# Antibody replacements at the surface of a DUF6979 protein

The target is a DUF6979 family protein from Bacillales, or possibly one domain of it. Its site is a largely helical stretch, broken by short loops, that mixes aliphatic and polar side chains. The binder is a 220-residue antibody Fv.

Target sequence: MNIYGQVTLMAVQLIETKQVSTPLDARNLAAKNIIISKSSQKKSCPKNAFLGLCEAGLVYGIPRGIYSEKNNAQKKNKEYVIKAVELLRLNLELADDKNALWAAVMNGKDMSHNSQMDVVLALWRKGRILTTV

Starting design: VH: EVQLQESGPSLVKPSQTLSLTCSVTGDSITSKYWSWIRKFPGNKLEYMGYISKNGGTSYHPSLKSRISITRDTSKNQYYLQLNSVTTEDTATYYCARQGLNYWGQGTSVTVSS VL: DIVLTQSPATLSVTPGDSVSLSCRASQSVMAFLHWYQQKSHESPRLLIKYITLRLSGIPSRFSGSGSGTDFTLSINSVETEDFGMYFCQQVLGKVRTFGGGTKLEIK

Predicted complex (target, then binder):
């Protein structure tokens, strides 16, 4: 599991056990505990991917809401992760191939992956993405 | 290396049941989805269906009343059964792993009286 | 069912030519479009999945493009080993279908 997937799982655990109340604070604390490099702790794409999933209400135990400042990068990463969840519901085998999932999200666009699917798949594989209860 | 090998009869009479075996080496049949595909004379390909990691199946709607895909995890094999065949079922039959990146060699089946 | 229409049915070229093979879907398949090559007496070989993702070991002269209903497989500088049949496949949901194929042959 990629380091940003690990941060994501810890963040959800911190919220679930009520150690931290907001997705942003939980993600920042998890990143501080797991990642040595401060610049890597603040990497925006995986951070925005996690917060975007939370804002869409797609993470079990985390209500829909506003958890980060709105900007174009945040909006784009939120769109990517919402699309990724939709695609996973349509084709479960995407869960086994991060690069295939990203390619499907891009839908013919040529853009480099930057850990967004690591966040989605960490939660998906652990049953933390709302599909059915 | 993952390898798949089809086996079964090359000739089946109309109205009989076609039964094929896919023997898998280099991977576990419980770790992936496993498919059957056939190629008709004239180079038309048809995706027939699959068996999933947990044993659930999905079939092409045109075959749903006649097809069964099963497995034997102890032999690491999965099976195609196609009931009530006609000459229109004459084809080369392939087994393939999830993502269709590994295929068997194919087995030619003729349905004829 | 989703119908995939491939064109042209046959494409005759000289090695070194660059070609484009078309696949059109009767309705949107989103990104769920794959490309296969099949040479005589061989099993199909997956080249590209999800429109653009080239599999490991597939030469960089192969590329995929398109979206929704209109897709293209491009081969830059065709080599003699590239002649054979090419199929597109849609994998949206449970019902999966192949196109009718394009035969790439030596002129």
């Amino acid at each position: 599991m990629n380091i940003y997937g690990q941060v994501t799982l810890m963040a959800v655990q911190l919220i679930e056990t009520k150690q931290v109340s907001t997705p942003l604070d939980a993600r920042n604390l998890a990143a501080k505990n797991i990642i040595i490099s401060k610049s890597s702790q603040k990497k925006s794409c995986p951070k925005n991917a996690f917060l975007g999933l939370c804002e869409a209400g797609l993470v079990y135990g985390i209500p829909r809401g506003i958890y980060s400042e709105k900007n174009n990068a945040q909006k784009k990463n939120k769109e990517y992760v919402i699309k990724a969840v939709e695609l996973l519901r349509l084709n479960l085998e995407l869960a086994d191939d991060k690069n295939a999932l990203w390619a499907a999200v891009m839908n013919g666009k040529d853009m480099s992956h930057n850990s967004q699917m690591d966040v989605v798949l960490a939660l998906w594989r652990k049953g933390r993405i709302l599909t059915t209860v | 290396e993952v390898q798949l090998q089809e086996s079964g009869p090359s000739l089946v009479k109309p109205s009989q049941t076609l039964s094929l075996t896919c023997s898998v080496t280099g991977d576990s049949i419980t770790s992936k989805y496993w498919s059957w595909i056939r190629k008709f004379p004239g180079n038309k390909l048809e995706y027939m269906g699959y068996i999933s990691k947990n044993g659930g199946t999905s079939y092409h709607p045109s075959l749903k009343s006649r097809i069964s895909i099963t497995r034997d995890t102890s032999k690491n094999q999965y099976y195609l059964q196609l009931n009530s065949v006609t000459t229109e079922d004459t084809a080369t039959y392939y087994c393939a792993r999830q993502g269709l990146n590994y295929w068997g060699q194919g087995t030619s089946v003729t349905v004829s009286s | 069912d989703i119908v995939l229409t491939q064109s042209p049915a046959t494409l005759s070229v000289t090695p070194g030519d660059s070609v484009s093979l078309s696949c059109r879907a009767s309705q949107s398949v989103m990104a769920f479009l794959h490309w296969y090559q099949q040479k005589s007496h061989e099993s199909p070989r997956l080249l590209i999945k999800y429109i653009t993702l080239r599999l490991s070991g597939i030469p960089s002269r192969f590329s995929g493009s398109g979206s929704g209903t209109d897709f293209t497989l491009s081969i830059n500088s065709v080599e003699t080993e590239d002649f054979g049949m090419y199929f597109c496949q849609q994998v949206l949901g449970k019902v999966r279908t192949f196109g009718g194929g394009t035969k790439l042959e030596i002129k």

All structures and outcomes here are computational predictions, and real binding may differ. Numbering is sequential along each chain and follows no antibody scheme. Antibody residues are marked heavy or light, and unmarked residues belong to the target. Each mutant is made from, and compared with, the best design so far, called the working design.

## 1. Light Phe32Leu + Leu92Arg

Light Phe32, in CDR-L1, lies against Leu87, Leu90, Asn91 and Leu94, while light Leu92, in CDR-L3, only grazes Leu90. The modelled interface improves, and this mutant becomes the working design.

Light Leu32 keeps all those partners except Leu94, and light Arg92 rests on Leu90. Light Met30 extends its contacts to Lys83, Glu86 and Leu87, although CDR-L2 loses some packing on Asn99 and Asn107. The smaller leucine may let CDR-L1 settle closer, and arginine's long aliphatic stem may suit Leu90, but their contributions cannot be separated.

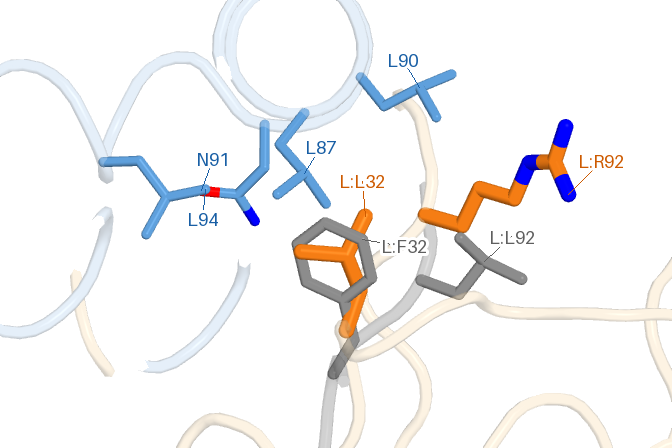
Light Phe32Leu + Leu92Arg with Leu87, Leu90, Asn91 and Leu94, showing old side chains in gray, new ones in orange and target residues in blue. Dashes in these pictures mark polar contacts in a single prediction; the text goes by what most predictions agree on, which may be fewer bonds.

## 2. Light Arg92Glu

This replacement reverses the charge of the side chain resting on Leu90. The modelled interface deteriorates sharply, and light Arg92 stays.

No reliable binding arrangement is predicted. The site carries several acidic residues, including Glu86 and Glu93, so a further carboxylate may be repelled.

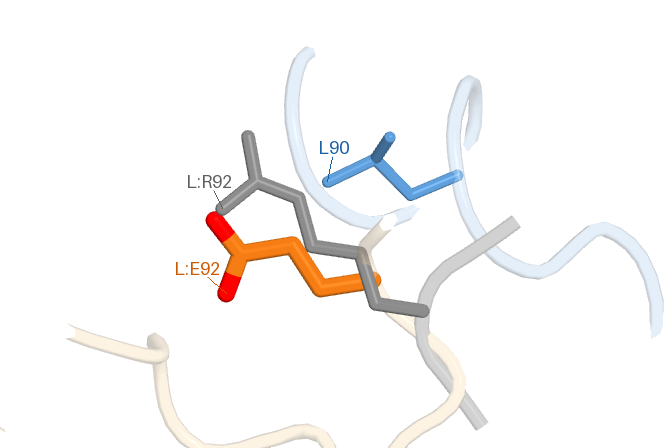
Light Arg92Glu with Leu90.

## 3. Light Arg96Ile

Light Arg96, in CDR-L3, forms a salt bridge with Glu93. With isoleucine in its place, the modelled interface deteriorates greatly, so the arginine is retained.

Light Ile96 finds no consistent partner. Heavy Lys53 and heavy Gln98 also lose their polar bonds to Asp96, suggesting that the salt bridge helps hold the neighbouring heavy-chain loops against the target.

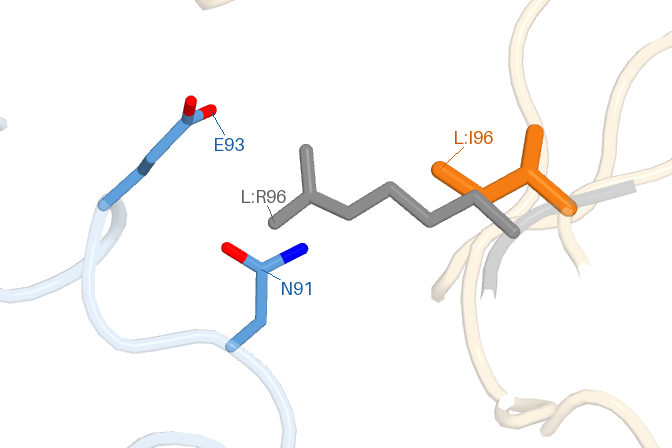
Light Arg96Ile with Asn91 and Glu93.

## 4. Light Arg92Phe

Here an aromatic ring replaces the arginine that contacts Leu90. The result is a large deterioration of the modelled interface, and the working design stands.

Light Phe92 still lies against Leu90, but the adjacent light Gly93 loses its backbone-to-backbone hydrogen bond with that residue. Hydrophobic contact alone seems insufficient, and arginine's flexibility or charge may help position the loop.

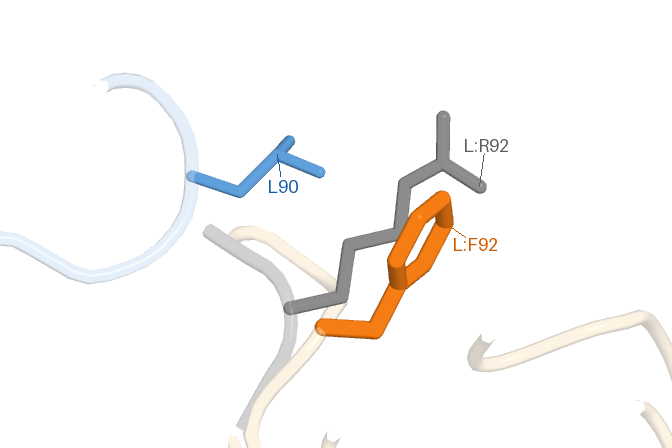
Light Arg92Phe with Leu90.

## 5. Light Ile51Ala

Light Ile51, in CDR-L2, makes only glancing contact with Asn107. Shortening it improves the modelled interface, and the replacement is carried forward.

Light Ala51 is just as peripheral, but light Thr52 now meets Asn107, and the backbone of framework residue light Gly66 hydrogen-bonds to it. Removing bulk probably lets these neighbours approach the target loop.

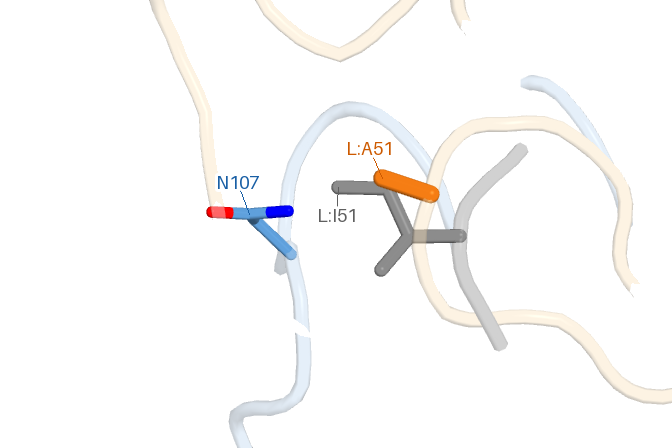
Light Ile51Ala with Asn107.

## 6. Light Ala31Met + Tyr50His + Val91Thr

Light Ala31 brushes Leu87, Ala104 and Asn107. Light Tyr50, in CDR-L2, covers Leu94, Ala100 and Ala104, and the backbone of light Val91, in CDR-L3, hydrogen-bonds to Asn91. Together, the replacements make the modelled interface deteriorate severely, and none is kept.

The prediction settles on no dependable pose. Methionine may crowd its position, or histidine may cover the nonpolar patch poorly, but no single cause can be assigned.

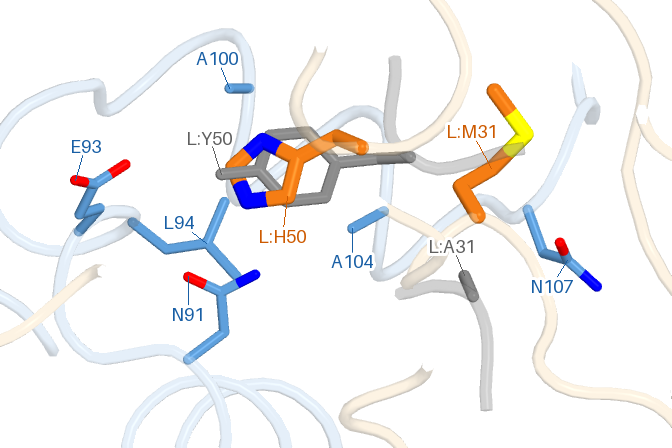
Light Ala31Met + Tyr50His with Asn91, Glu93, Leu94, Ala100, Ala104 and Asn107.

## 7. Light Val91Tyr

Light Val91, which bonds to Asn91 through its backbone, receives a much larger side chain. The modelled interface deteriorates substantially, and valine remains.

The antibody can no longer be placed with confidence. Although tyrosine offers the same backbone groups, its ring may not fit while they are within bonding distance.

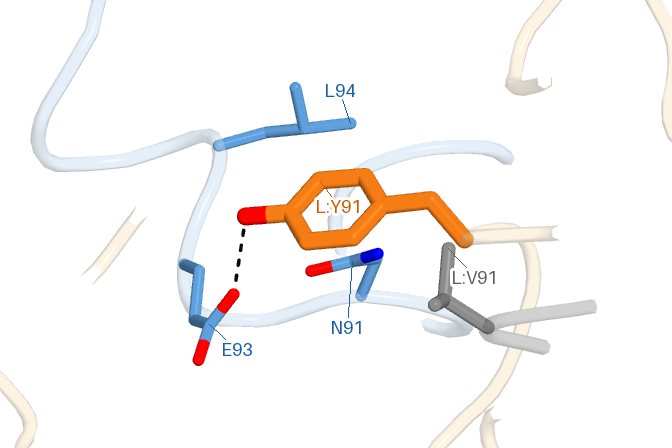
Light Val91Tyr with Asn91, Glu93 and Leu94.

## 8. Heavy Lys32Arg + heavy Gln98Asn + light Ala31Pro

Heavy Lys32, in CDR-H1, has no persistent target contact. Heavy Gln98, in CDR-H3, lies against Glu93 and hydrogen-bonds to Asp96, while light Ala31 skims Leu87, Ala104 and Asn107. The modelled interface improves, and all three replacements enter the working design.

Heavy Arg32 just reaches Asp96. Heavy Asn98 still lies against Glu93 and now directs its hydrogen bond there, and heavy Tyr33 gains contact with the same glutamate. Light Pro31 sits against Leu87 and Ala104. A shorter amide and a compact nonpolar ring plausibly fit these spots more closely, though the gain belongs to the combination.

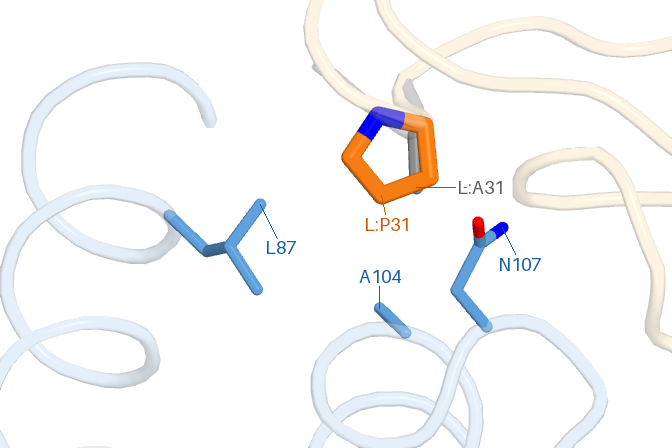
Light Ala31Pro with Leu87, Ala104 and Asn107.

## 9. Heavy Tyr33Thr

Heavy Tyr33, in CDR-H1, leans on Glu93. With threonine there, the modelled interface is essentially unchanged, and tyrosine is kept.

Heavy Thr33 preserves the contact and adds a hydrogen bond to Glu93. That bond may simply offset the loss of the ring's broader surface.

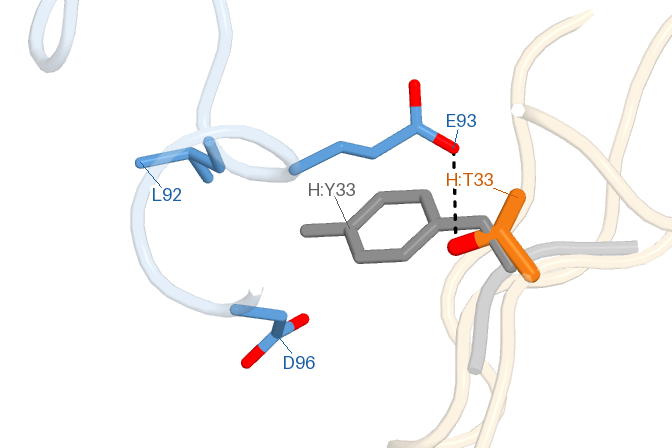
Heavy Tyr33Thr with Leu92, Glu93 and Asp96.

## 10. Heavy Tyr33Phe + heavy Asn98Leu + light Tyr50Asn

Heavy Tyr33 and heavy Asn98 both contact Glu93, the latter with a hydrogen bond, and light Tyr50 spans Leu94, Ala100 and Ala104. A steep deterioration of the modelled interface follows, so the mutant is set aside.

No convincing pose emerges. The replacements remove polar groups beside a carboxylate and put a small amide over a nonpolar patch, and either mismatch could contribute.

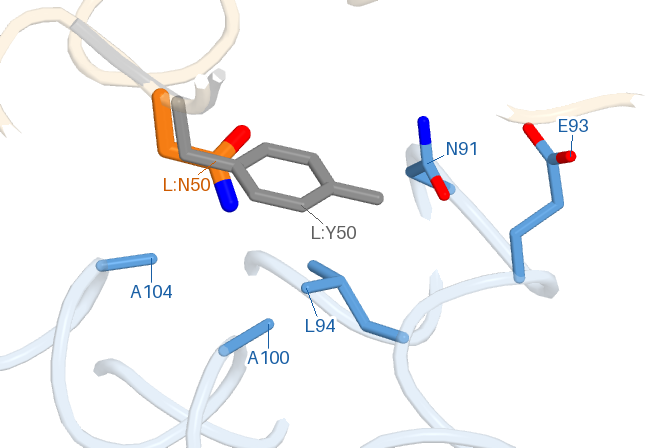
Light Tyr50Asn, overlaid on the working design's pose, with Asn91, Glu93, Leu94, Ala100 and Ala104.

## 11. Light Tyr50Ile + Arg92Val

Branched aliphatic residues replace light Tyr50, over Leu94, Ala100 and Ala104, and light Arg92, on Leu90. The modelled interface deteriorates markedly, and neither is adopted.

Light Ile50 misses Ala100, and light Val92 hardly reaches Leu90. Light Pro31 loses Leu87, and light Thr52 loses Asn107 and Gly108. Both new side chains may be too short, although the test does not separate them.

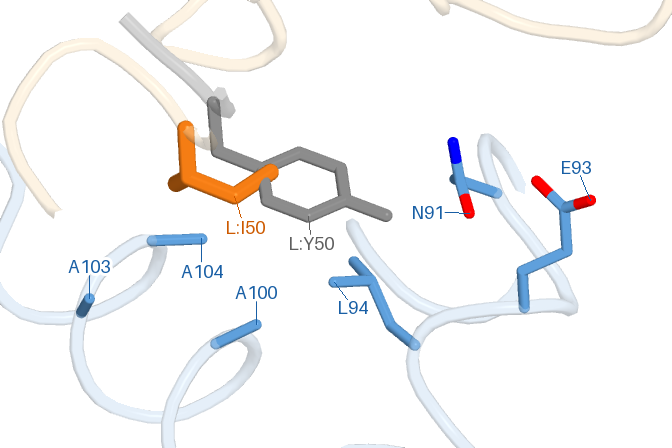
Light Tyr50Ile with Asn91, Glu93, Leu94, Ala100, Ala103 and Ala104.

## 12. Heavy Lys53Asn + light Leu32Ser

Heavy Lys53, in CDR-H2, forms a salt bridge with Asp96, and light Leu32 nestles against Leu87, Leu90 and Asn91. In this mutant the modelled interface deteriorates greatly, leaving the working design as it is.

The binding arrangement becomes uncertain. Asparagine lacks lysine's charge, and serine offers the target leucines little nonpolar surface, so either loss or both may be responsible.

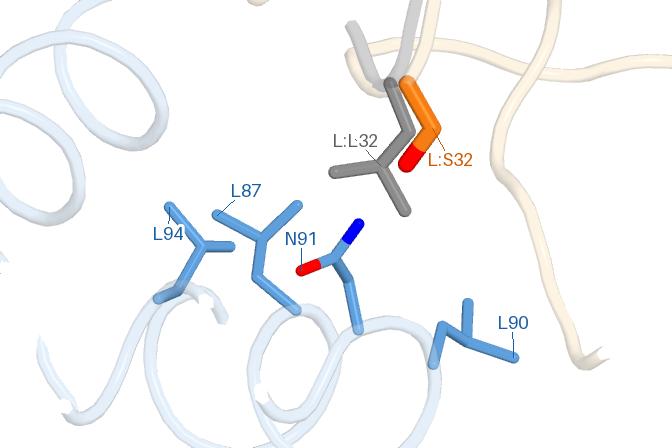
Light Leu32Ser, overlaid on the working design's pose, with Leu87, Leu90, Asn91 and Leu94.

## 13. Light Pro31Lys + Tyr50Arg + Val91Leu

Light Pro31 contacts Leu87 and Ala104, light Tyr50 covers Leu94, Ala100 and Ala104, and light Val91 bonds through its backbone to Asn91. The modelled interface deteriorates sharply, and all three original residues stay.

The model finds no trustworthy placement. Two charged side chains would face mostly nonpolar surface, and leucine may crowd CDR-L3, but their individual effects are unresolved.

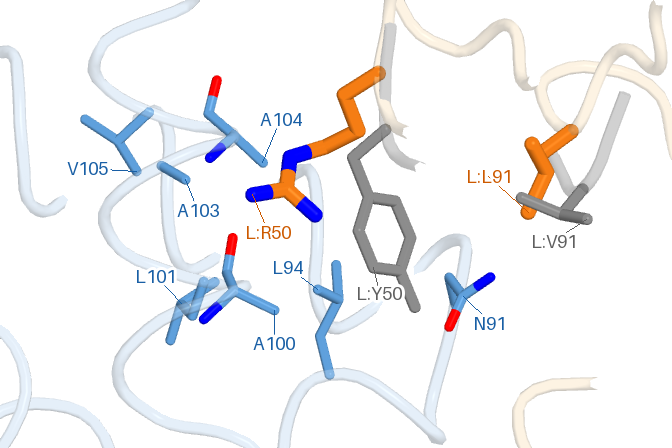
Light Tyr50Arg + Val91Leu, overlaid on the working design's pose, with Asn91, Leu94, Ala100, Leu101, Ala103, Ala104 and Val105.

## 14. Light Tyr50Ala

This replacement alone removes the ring lying across Leu94, Ala100 and Ala104. The deterioration of the modelled interface is large, and light Tyr50 is retained.

Light Ala50 reaches only Ala104. Light Leu32 also loses Asn91, and light Thr52 loses Asn107 and Gly108. The broad ring therefore appears both to cover the patch and to support surrounding contacts.

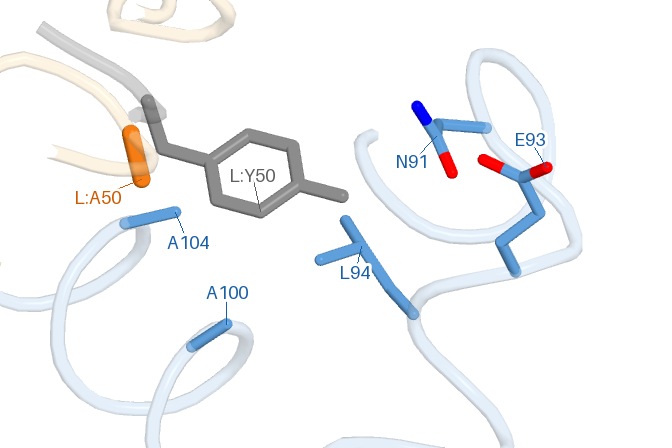
Light Tyr50Ala with Asn91, Glu93, Leu94, Ala100 and Ala104.

## 15. Heavy Asn98Tyr + light Val91Ser

Heavy Asn98 contacts and hydrogen-bonds to Glu93, while the backbone of light Val91 bonds to Asn91. With both replaced, the modelled interface deteriorates substantially, and the working design is unchanged.

Light Ser91 keeps the backbone bond and adds another hydrogen bond to Asn91. Heavy Tyr98 touches Glu93 without bonding to it. Heavy Tyr33 loses Glu93, light Thr52 loses Asn107, and the backbone bond between light Gly93 and Leu90 disappears. One or both replacements probably shift the loops enough to outweigh the added bond.

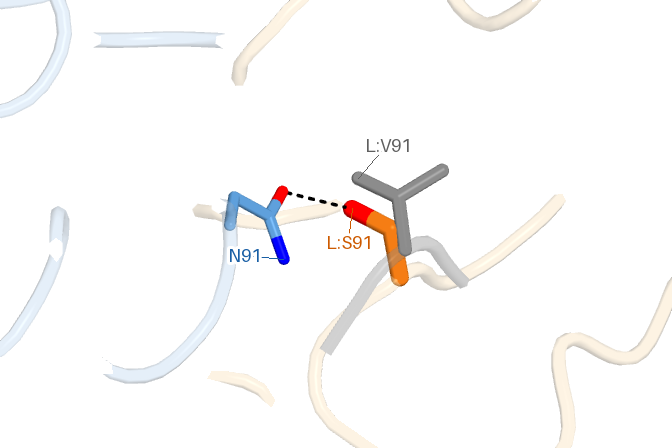
Light Val91Ser with Asn91.

## Best design and the target's preferences

The best design is mutant 8, which combines heavy Lys32Arg + Gln98Asn with light Ala31Pro + Phe32Leu + Ile51Ala + Leu92Arg. Its modelled interface is greatly improved over the start and is predicted with confidence.

Final design: VH: EVQLQESGPSLVKPSQTLSLTCSVTGDSITSRYWSWIRKFPGNKLEYMGYISKNGGTSYHPSLKSRISITRDTSKNQYYLQLNSVTTEDTATYYCARNGLNYWGQGTSVTVSS VL: DIVLTQSPATLSVTPGDSVSLSCRASQSVMPLLHWYQQKSHESPRLLIKYATLRLSGIPSRFSGSGSGTDFTLSINSVETEDFGMYFCQQVRGKVRTFGGGTKLEIK

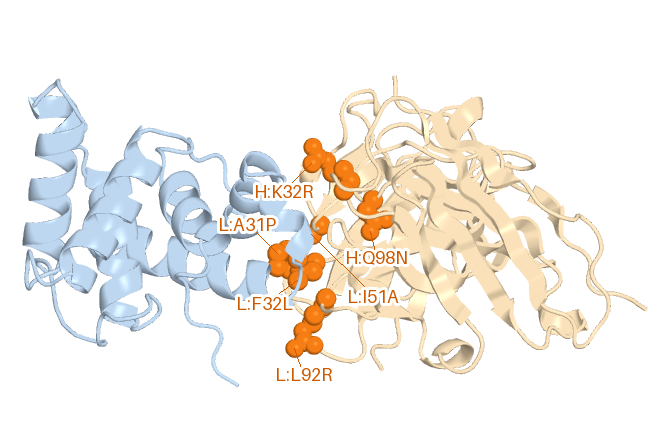
The whole final complex, with the target in pale blue, the binder in pale orange and side chains that differ from the start as orange spheres.

The predictions favor nonpolar coverage of the helices. Light Met30, Pro31 and Leu32 gather around Leu87 and Leu90, while light Tyr50 spreads its ring over Leu94, Ala100 and Ala104, next to light Leu53 on Ala100 and Ala103. A small residue at light position 51 appears to let light Thr52 and Gly66 reach Asn107.

The acidic residues are matched by positive charges and hydrogen-bond donors. Glu93 pairs with light Arg96 and heavy Asn98, Asp96 with heavy Lys53, and Asp97 with light Lys49. Of these pairings, only that of light Arg96 is tested by a single replacement. Heavy position 33 accepts tyrosine or threonine about equally.

In CDR-L3, the predictions favor valine at light position 91 and arginine at 92, with backbone bonds from light Val91 to Asn91 and light Gly93 to Leu90. The clearest changes to avoid are removing the ring of light Tyr50, making light Arg96 nonpolar, and placing a bulky ring at light 91 or an acidic or aromatic side chain at light 92.